# Mutating a nanobody against a Cytophagia glutaredoxin

Target, glutaredoxin from Cytophagia (possibly one domain of it): MQFHPNEMFLLYNPQSSDGKKTKAMALDICSNINEVDSLNEKFGPTYWKEVITMLGVEPMALLDQSHPDFKSKVGSQTYTMTGWLDVIMHNPQLIKNPIAIFNGKAIICHQPADILKLGTPKSASKVLPHLKREE

Starting nanobody, numbered sequentially rather than by an antibody scheme: QVQLVESGGGLVQAGGSLRLSCAASGFTITSLLTAWYRQAPGKEREWVAAILRRGGILKYADSVKGRFTISRDNAKNTVYLQMNSLKPEDTAVYYCYVLGDEEYWGQGTQVTVSA

Predicted starting complex, target first:
């Protein structure tokens, strides 16, 4: 899979409330979205390795450790990169979503509005100087 | 000069209401993506509500849906957050956000909800 600069890759659950909100917000920053259903994807290990590399995370960070299947499918075992890719490919229900890639940036969305970070390729925005707290 | 200035925060008892305002100056917010975020002490900044550019569609975080209403008055260049049925968990600094050619953030207004 190639990640085009004018196309957003969006891996998400289209049946979920957060997934629907995330897509709606994604359309506000990019009209050209390659949508992938997180439970029906068939990516190979090369694509998952590229996604992990772009996210800049350890492979375990892709996995939802609170999911009921996490303990039985992953547990506390240590894996090589090849082992992690195998876990990811065979357990799509464990993969955090949404995951988005746009403008050479990748993110795991923990809330729907996180997708908006991909629409700001410049330096992080500043919060104006805080006023001192008033009581 | 470009500014977003929040107001309307304060101390309120649980079950009460507040209306936050965010006045923009130096640019026009009409048809821009606008949003409210909040940050409680020791937590990451959390999205609350948004008005999308596309069709003026309104979106809310699940934790506030049905209790909070975002709106915009283009003539006053101001976005609002009406907060009803407030809970202690809503205590935070609330920030206005606008996405134009750049990101713009306000300086925040404190909302404190006592039990």
């Amino acid at each position: 899979m190639q990640f085009h600069p004018n196309e957003m890759f969006l891996l998400y659950n289209p049946q979920s409330s957060d997934g629907k909100k995330t897509k709606a917000m994604a359309l506000d920053i990019c009209s050209n979205i390659n949508e992938v259903d997180s439970l029906n994807e068939k990516f190979g290990p090369t694509y998952w390795k590229e996604v992990i590399t772009m996210l800049g995370v350890e492979p375990m960070a892709l996995l939802d450790q609170s999911h009921p299947d996490f303990k039985s499918k992953v547990g506390s075992q240590t894996y090589t990169m090849t082992g992690w890719l195998d876990v990811i490919m065979h357990n799509p229900q464990l993969i955090k979503n949404p995951i988005a890639i746009f403008n050479g940036k990748a993110i795991i969305c923990h809330q729907p509005a996180d997708i908006l970070k991909l629409g700001t390729p410049k330096s992080a925005s500043k919060v104006l100087p805080h006023l001192k707290r008033e009581e | 000069q470009v500014q977003l200035v929040e107001s309307g925060g304060g101390l309120v008892q649980a079950g009460g209401s507040l209306r936050l305002s965010c006045a923009a100056s130096g640019f026009t917010i009409t048809s821009l993506l606008t949003a409210w975020y909040r940050q409680a002490p020791g937590k990451e900044r959390e999205w609350v509500a948004a008005i999308l550019r596309r069709g003026g569609i309104l979106k809310y975080a699940d934790s506030v849906k049905g209790r909070f209403t975002i709106s915009r008055d283009n003539a006053k260049n101001t976005v609002y957050l009406q907060m009803n049925s407030l809970k202690p968990e809503d205590t935070a600094v609330y920030y206005c956000y606008v996405l134009g050619d750049e990101e713009y953030w306000g300086q925040g207004t404190q909302v404190t909800v006592s039990a």

All structures and binding outcomes here are computed predictions, not measurements.

## Loop contacts along the target

If the L33Y/L52K mutant were built, would it bind better than the starting design? Probably not; it is predicted to fall short. Binder L33, in CDR1, packs against target D28 and L116, and binder L52, in CDR2, against target A24. The mutant has no reliable pose. Added bulk at 33 or charge at 52 could each disrupt this packing.

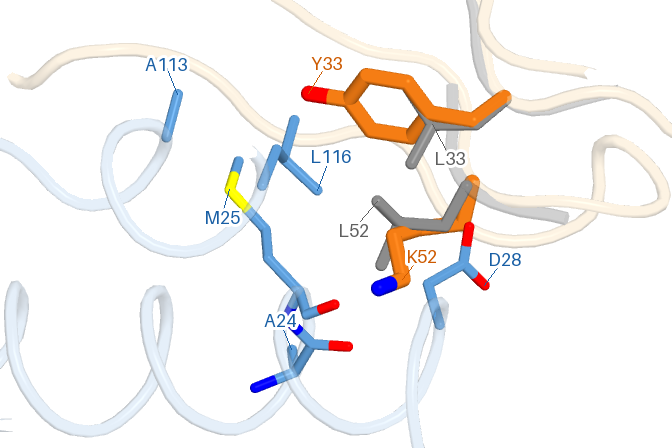
L33Y/L52K overlaid on the earlier pose near target A24, D28 and L116, with old side chains gray, new ones orange and target residues blue. Here and below, any dashes link polar atoms that lie close in one sampled model; the text follows the consensus of the predictions, so the two can differ.

Does R53H/E103H strengthen or weaken the complex? It is predicted to weaken it. Binder R53, in CDR2, holds target D28 through hydrogen bonds, packing and a salt bridge, while binder E103, in CDR3, rests on target T120. The histidine pair yields no dependable placement, perhaps because a short ring cannot replace either flexible side chain.

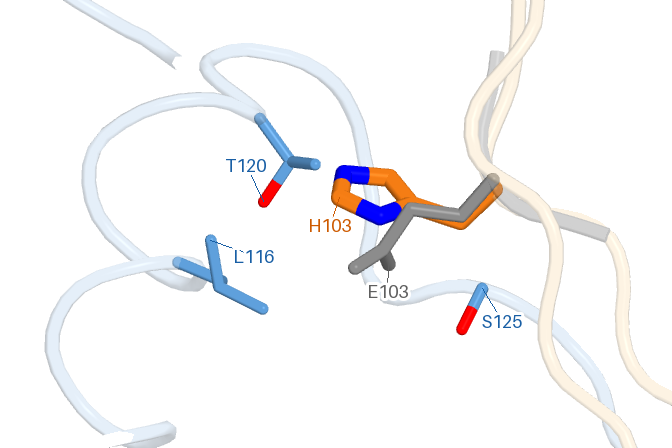
E103H overlaid on the earlier pose near target L116, T120 and S125.

How does R54K/L99Y look for binding? Poor; modelled binding deteriorates. Binder R54, in CDR2, lies against target L27 and makes a backbone hydrogen bond with target D28. Binder L99, in CDR3, only grazes target T120. The mutant's position is uncertain, and either mutation could be responsible.

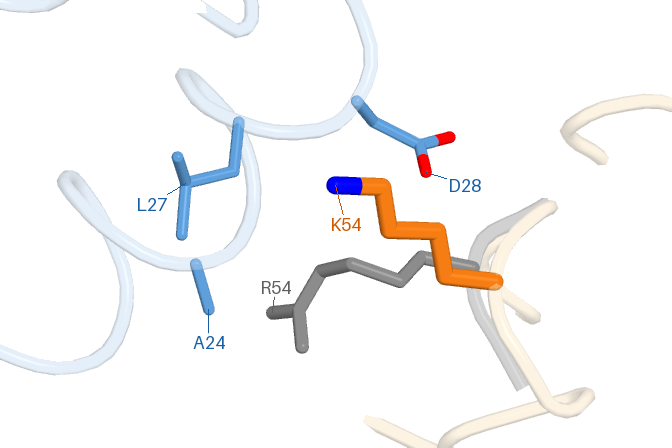
R54K overlaid on the earlier pose near target A24, L27 and D28.

## CDR1 and the neighbouring loops

With L32K, does the binder become less sticky toward the target? No, it is predicted to become stickier. Neither leucine nor lysine at this CDR1 position keeps a steady hold on the target, so the contacts do not explain the gain. L32K is carried forward, and the best so far is now called the working design.

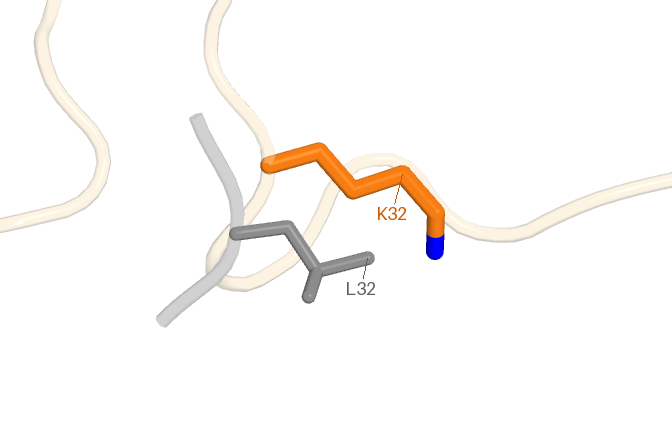
L32K, with no target residue close enough to be drawn.

Would L33F/L58P, once built, outbind the working design? Probably not; it is expected to fall far short. Binder L33 normally meets target D28 and L116, whereas binder L58, in CDR2, has no lasting contact. No clear binding mode survives. The phenyl ring may crowd the interface, or proline may distort the backbone.

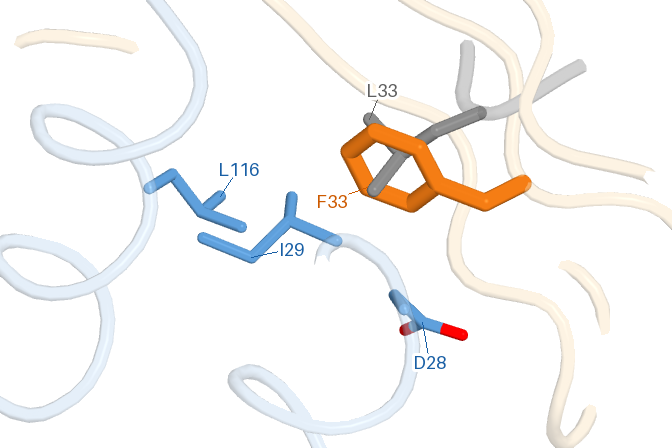
L33F near target D28, I29 and L116.

Is the complex strengthened or weakened by G100S/E102D? Weakened, the prediction says. Both positions lie in CDR3, where binder G100 has no steady partner and binder E102 brushes target K126. The mutant cannot be placed with confidence. Losing glycine's backbone freedom could matter, but these sparse contacts settle nothing.

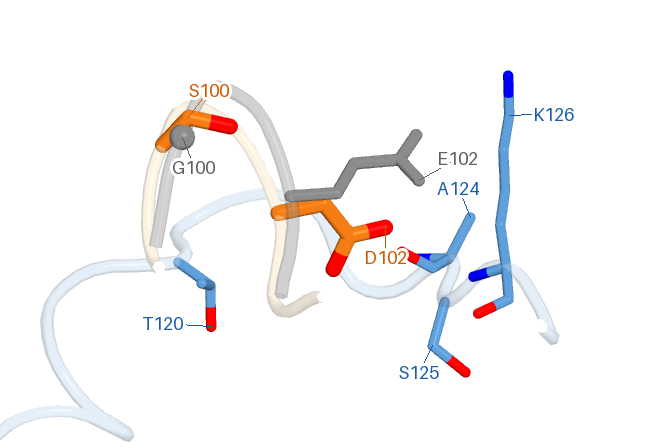
G100S/E102D overlaid on the earlier pose near target T120, A124, S125 and K126.

What is the binding outlook for L33F alone? Very poor; computed binding deteriorates sharply. The binder leucine's fit against target D28 and L116 gives way to an uncertain pose, even without the proline. Phenylalanine is also hydrophobic, so shape is the likely problem, which would fit the earlier tyrosine mutant too.

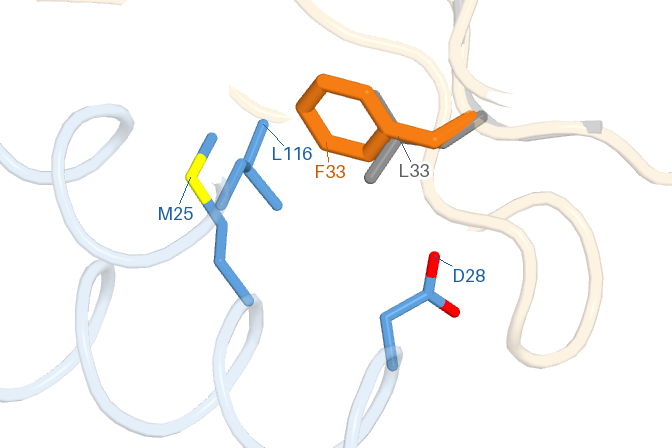
L33F overlaid on the earlier pose near target M25, D28 and L116.

## CDR2 and the target helices

Does L52F/Y97Q make the binder less sticky? Yes, far less sticky in the model. Binder L52 sits against target A24 and M25, and binder Y97, at the base of CDR3, skims target L116. The mutant finds no convincing pose. A ring may be too large at 52, though removing the tyrosine could also disturb the loop.

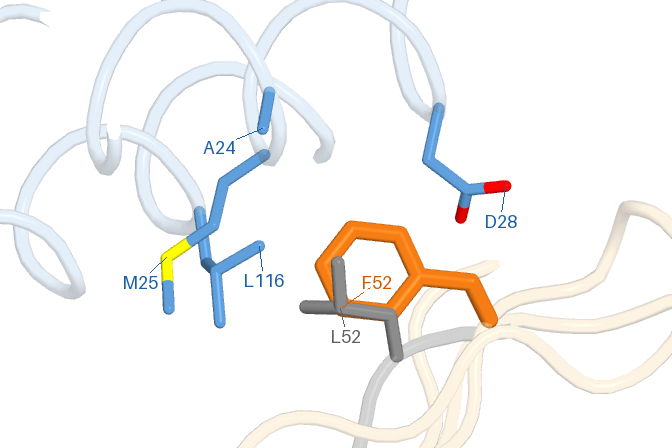
L52F near target A24, M25, D28 and L116.

Assuming R53K were built, would it beat the working design? Most likely, yes; predicted binding improves. Binder K53 keeps arginine's hydrogen bonds and packing with target D28 but loses the salt bridge. Elsewhere, binder L99 gains packing against target L116. The slimmer lysine may let the surfaces settle together better, and the salt bridge appears dispensable. R53K joins L32K in the working design.

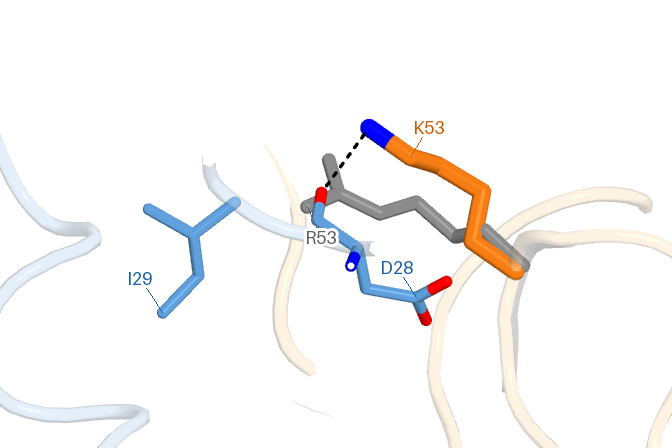
R53K beside target D28 and I29.

## CDR3, CDR2 and the target surfaces they face

Does E103V tighten or loosen the complex? It is predicted to loosen it greatly. Binder E103 packs against target T120, but with valine the binder has no well-defined position. A short, branched, nonpolar side chain apparently cannot stand in for glutamate's length or charge.

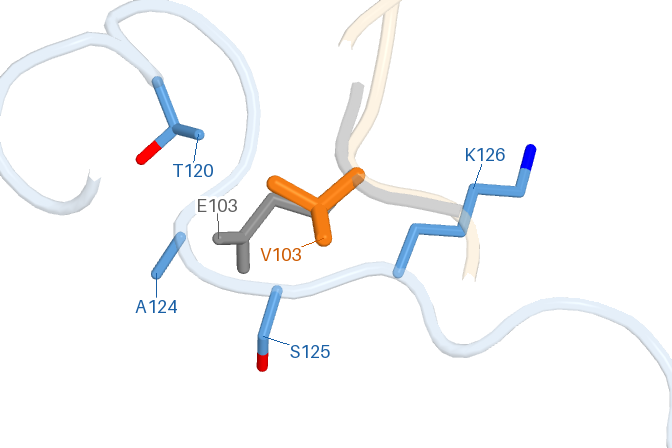
E103V overlaid on the earlier pose near target T120, A124, S125 and K126.

How does binding look with Y104L? Unremarkable, with modelled binding about the same. At this CDR3 position, neither tyrosine nor leucine touches the target consistently, which may be why the ring can be spared. The working design keeps Y104.

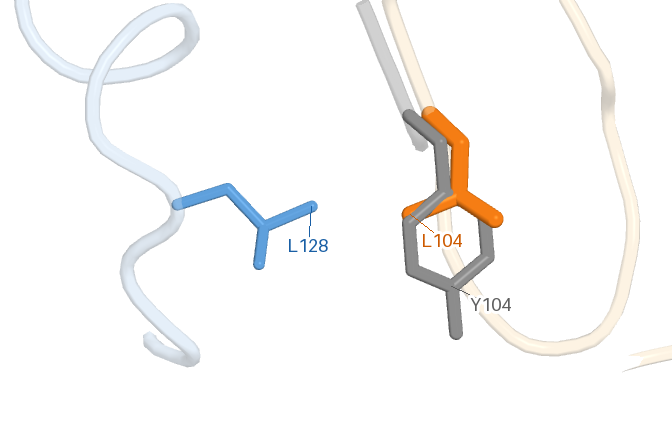
Y104L near target L128.

With L52Y/D101Y, does the binder lose stickiness? Yes, it is expected to lose a great deal. Binder L52 covers target A24 and M25, while binder D101, in CDR3, has no regular partner. The resulting pose is unreliable. Position 52 is the likelier cause, since mutants with lysine or phenylalanine there also fare badly, though always alongside another mutation.

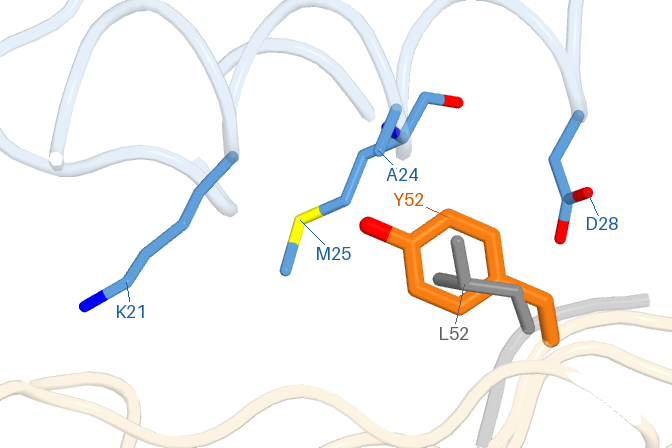
L52Y overlaid on the earlier pose near target K21, A24, M25 and D28.

Would a binder built with E102D alone outdo the working design? Probably not; they are predicted to be about even. Binder E102 now forms a salt bridge with target K126, and the shorter aspartate preserves it. This casts suspicion on G100S in the earlier pair, although the working design has changed since. E102 stays.

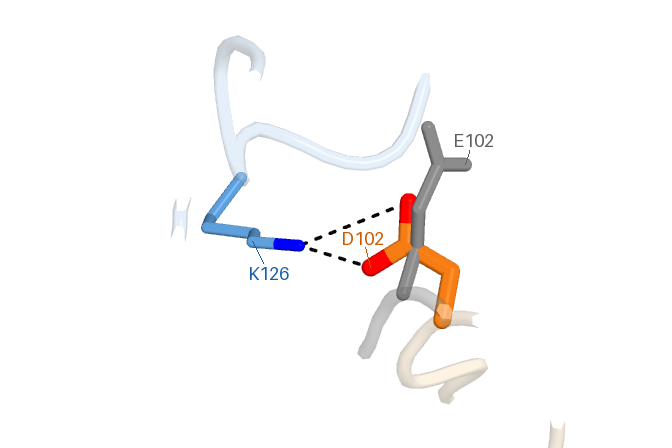
E102D beside target K126.

Does E103Q/Y104H strengthen the complex or weaken it? It weakens it greatly in the prediction. Binder E103 leans on target T120, binder Y104 has no steady contact, and the mutant lacks a trustworthy pose. Glutamine keeps glutamate's length without its charge, so the charge may matter, but the histidine could share the blame.

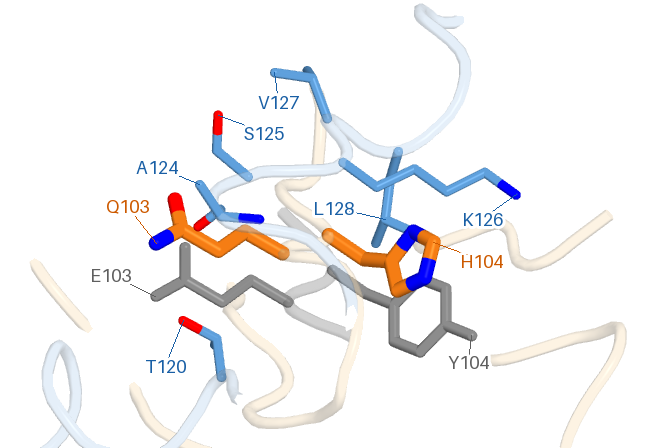
E103Q/Y104H overlaid on the earlier pose near target T120, K126 and L128.

What are the prospects for E103G? Very poor; predicted binding drops steeply. Glycine removes the binder side chain that meets target T120, and no firm placement remains. Every mutant at 103 has lost ground, suggesting a need for glutamate that this modest contact does not fully explain.

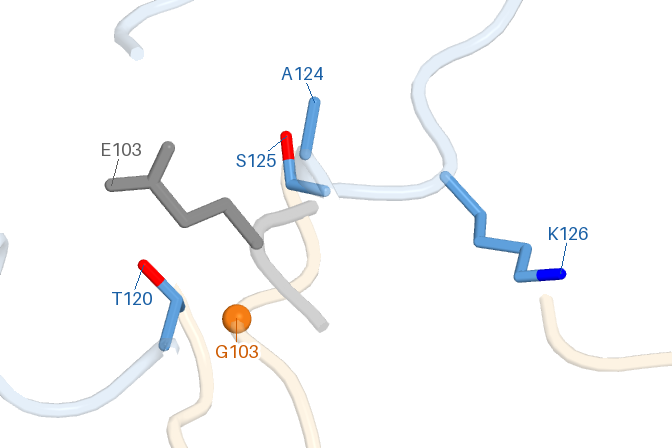
E103G near target T120, A124, S125 and K126.

Is the binder less sticky with K59M/D101Y? No, it is predicted to be far stickier. Binder K59, in CDR2, makes only glancing contact with target K21, A24 and M25, whereas M59 packs against all three. Methionine plausibly suits this largely nonpolar patch and removes a positive charge near target K21. Binder Y101 lightly touches target P121, where aspartate had no steady contact. Neither mutation is tested alone, so the credit cannot be divided, but tolerance of Y101 here points further to L52Y in the earlier pair. Both mutations are carried forward.

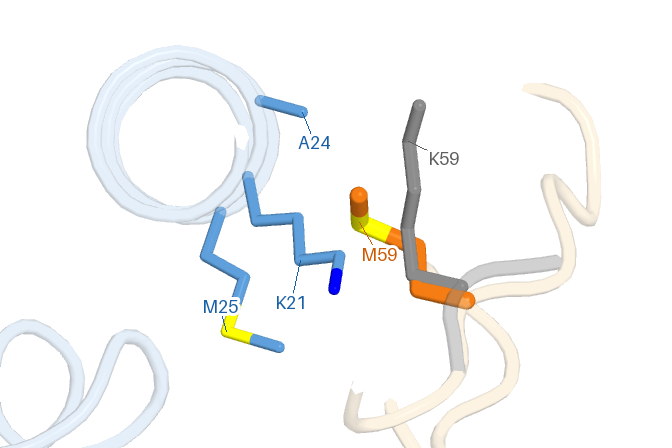
K59M beside target K21, A24 and M25.

## What this target wants from a binder

The best design overall carries L32K/R53K/K59M/D101Y, has a confidently modelled interface and is predicted to bind far better than the start.

Final nanobody: QVQLVESGGGLVQAGGSLRLSCAASGFTITSKLTAWYRQAPGKEREWVAAILKRGGILMYADSVKGRFTISRDNAKNTVYLQMNSLKPEDTAVYYCYVLGYEEYWGQGTQVTVSA

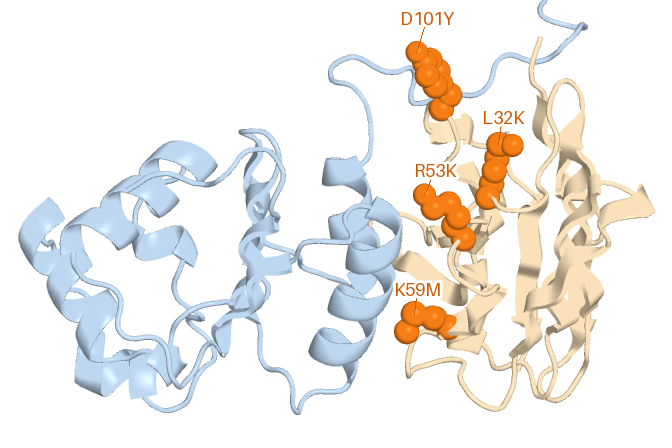
The final complex, with the target pale blue, the binder pale orange and side chains that differ from the start as orange spheres.

Along the target's helices, the predictions favor flexible, nonaromatic, hydrophobic side chains: binder L33 on target D28 and L116, binder L52 and M59 on the patch around target A24 and M25, and binder L99 on target L116. Target D28 takes hydrogen bonds from binder K53 and R54, with lysine preferred to arginine at 53. In CDR3, the predictions favor glutamate at 103 against target T120, accept either acid at 102 and tolerate leucine at 104. Binder K32 is favored without an evident contact, and Y101 is supported only together with M59.

The framework also contributes, though none of its contacts is tested by mutation. Binder Y37, R45 and W47 meet the target's Q111 to A113 stretch, and binder Y60 and D62 engage target K21. In the final model, binder V2, Q3, L4 and Q107, with Y104 from CDR3, pack against the target's tail at L128 and H130.

The predictions argue most clearly against an aromatic ring at binder position 33 and against replacing E103. On the weaker evidence of paired mutations, they also disfavor rings or lysine at 52 and serine in place of G100.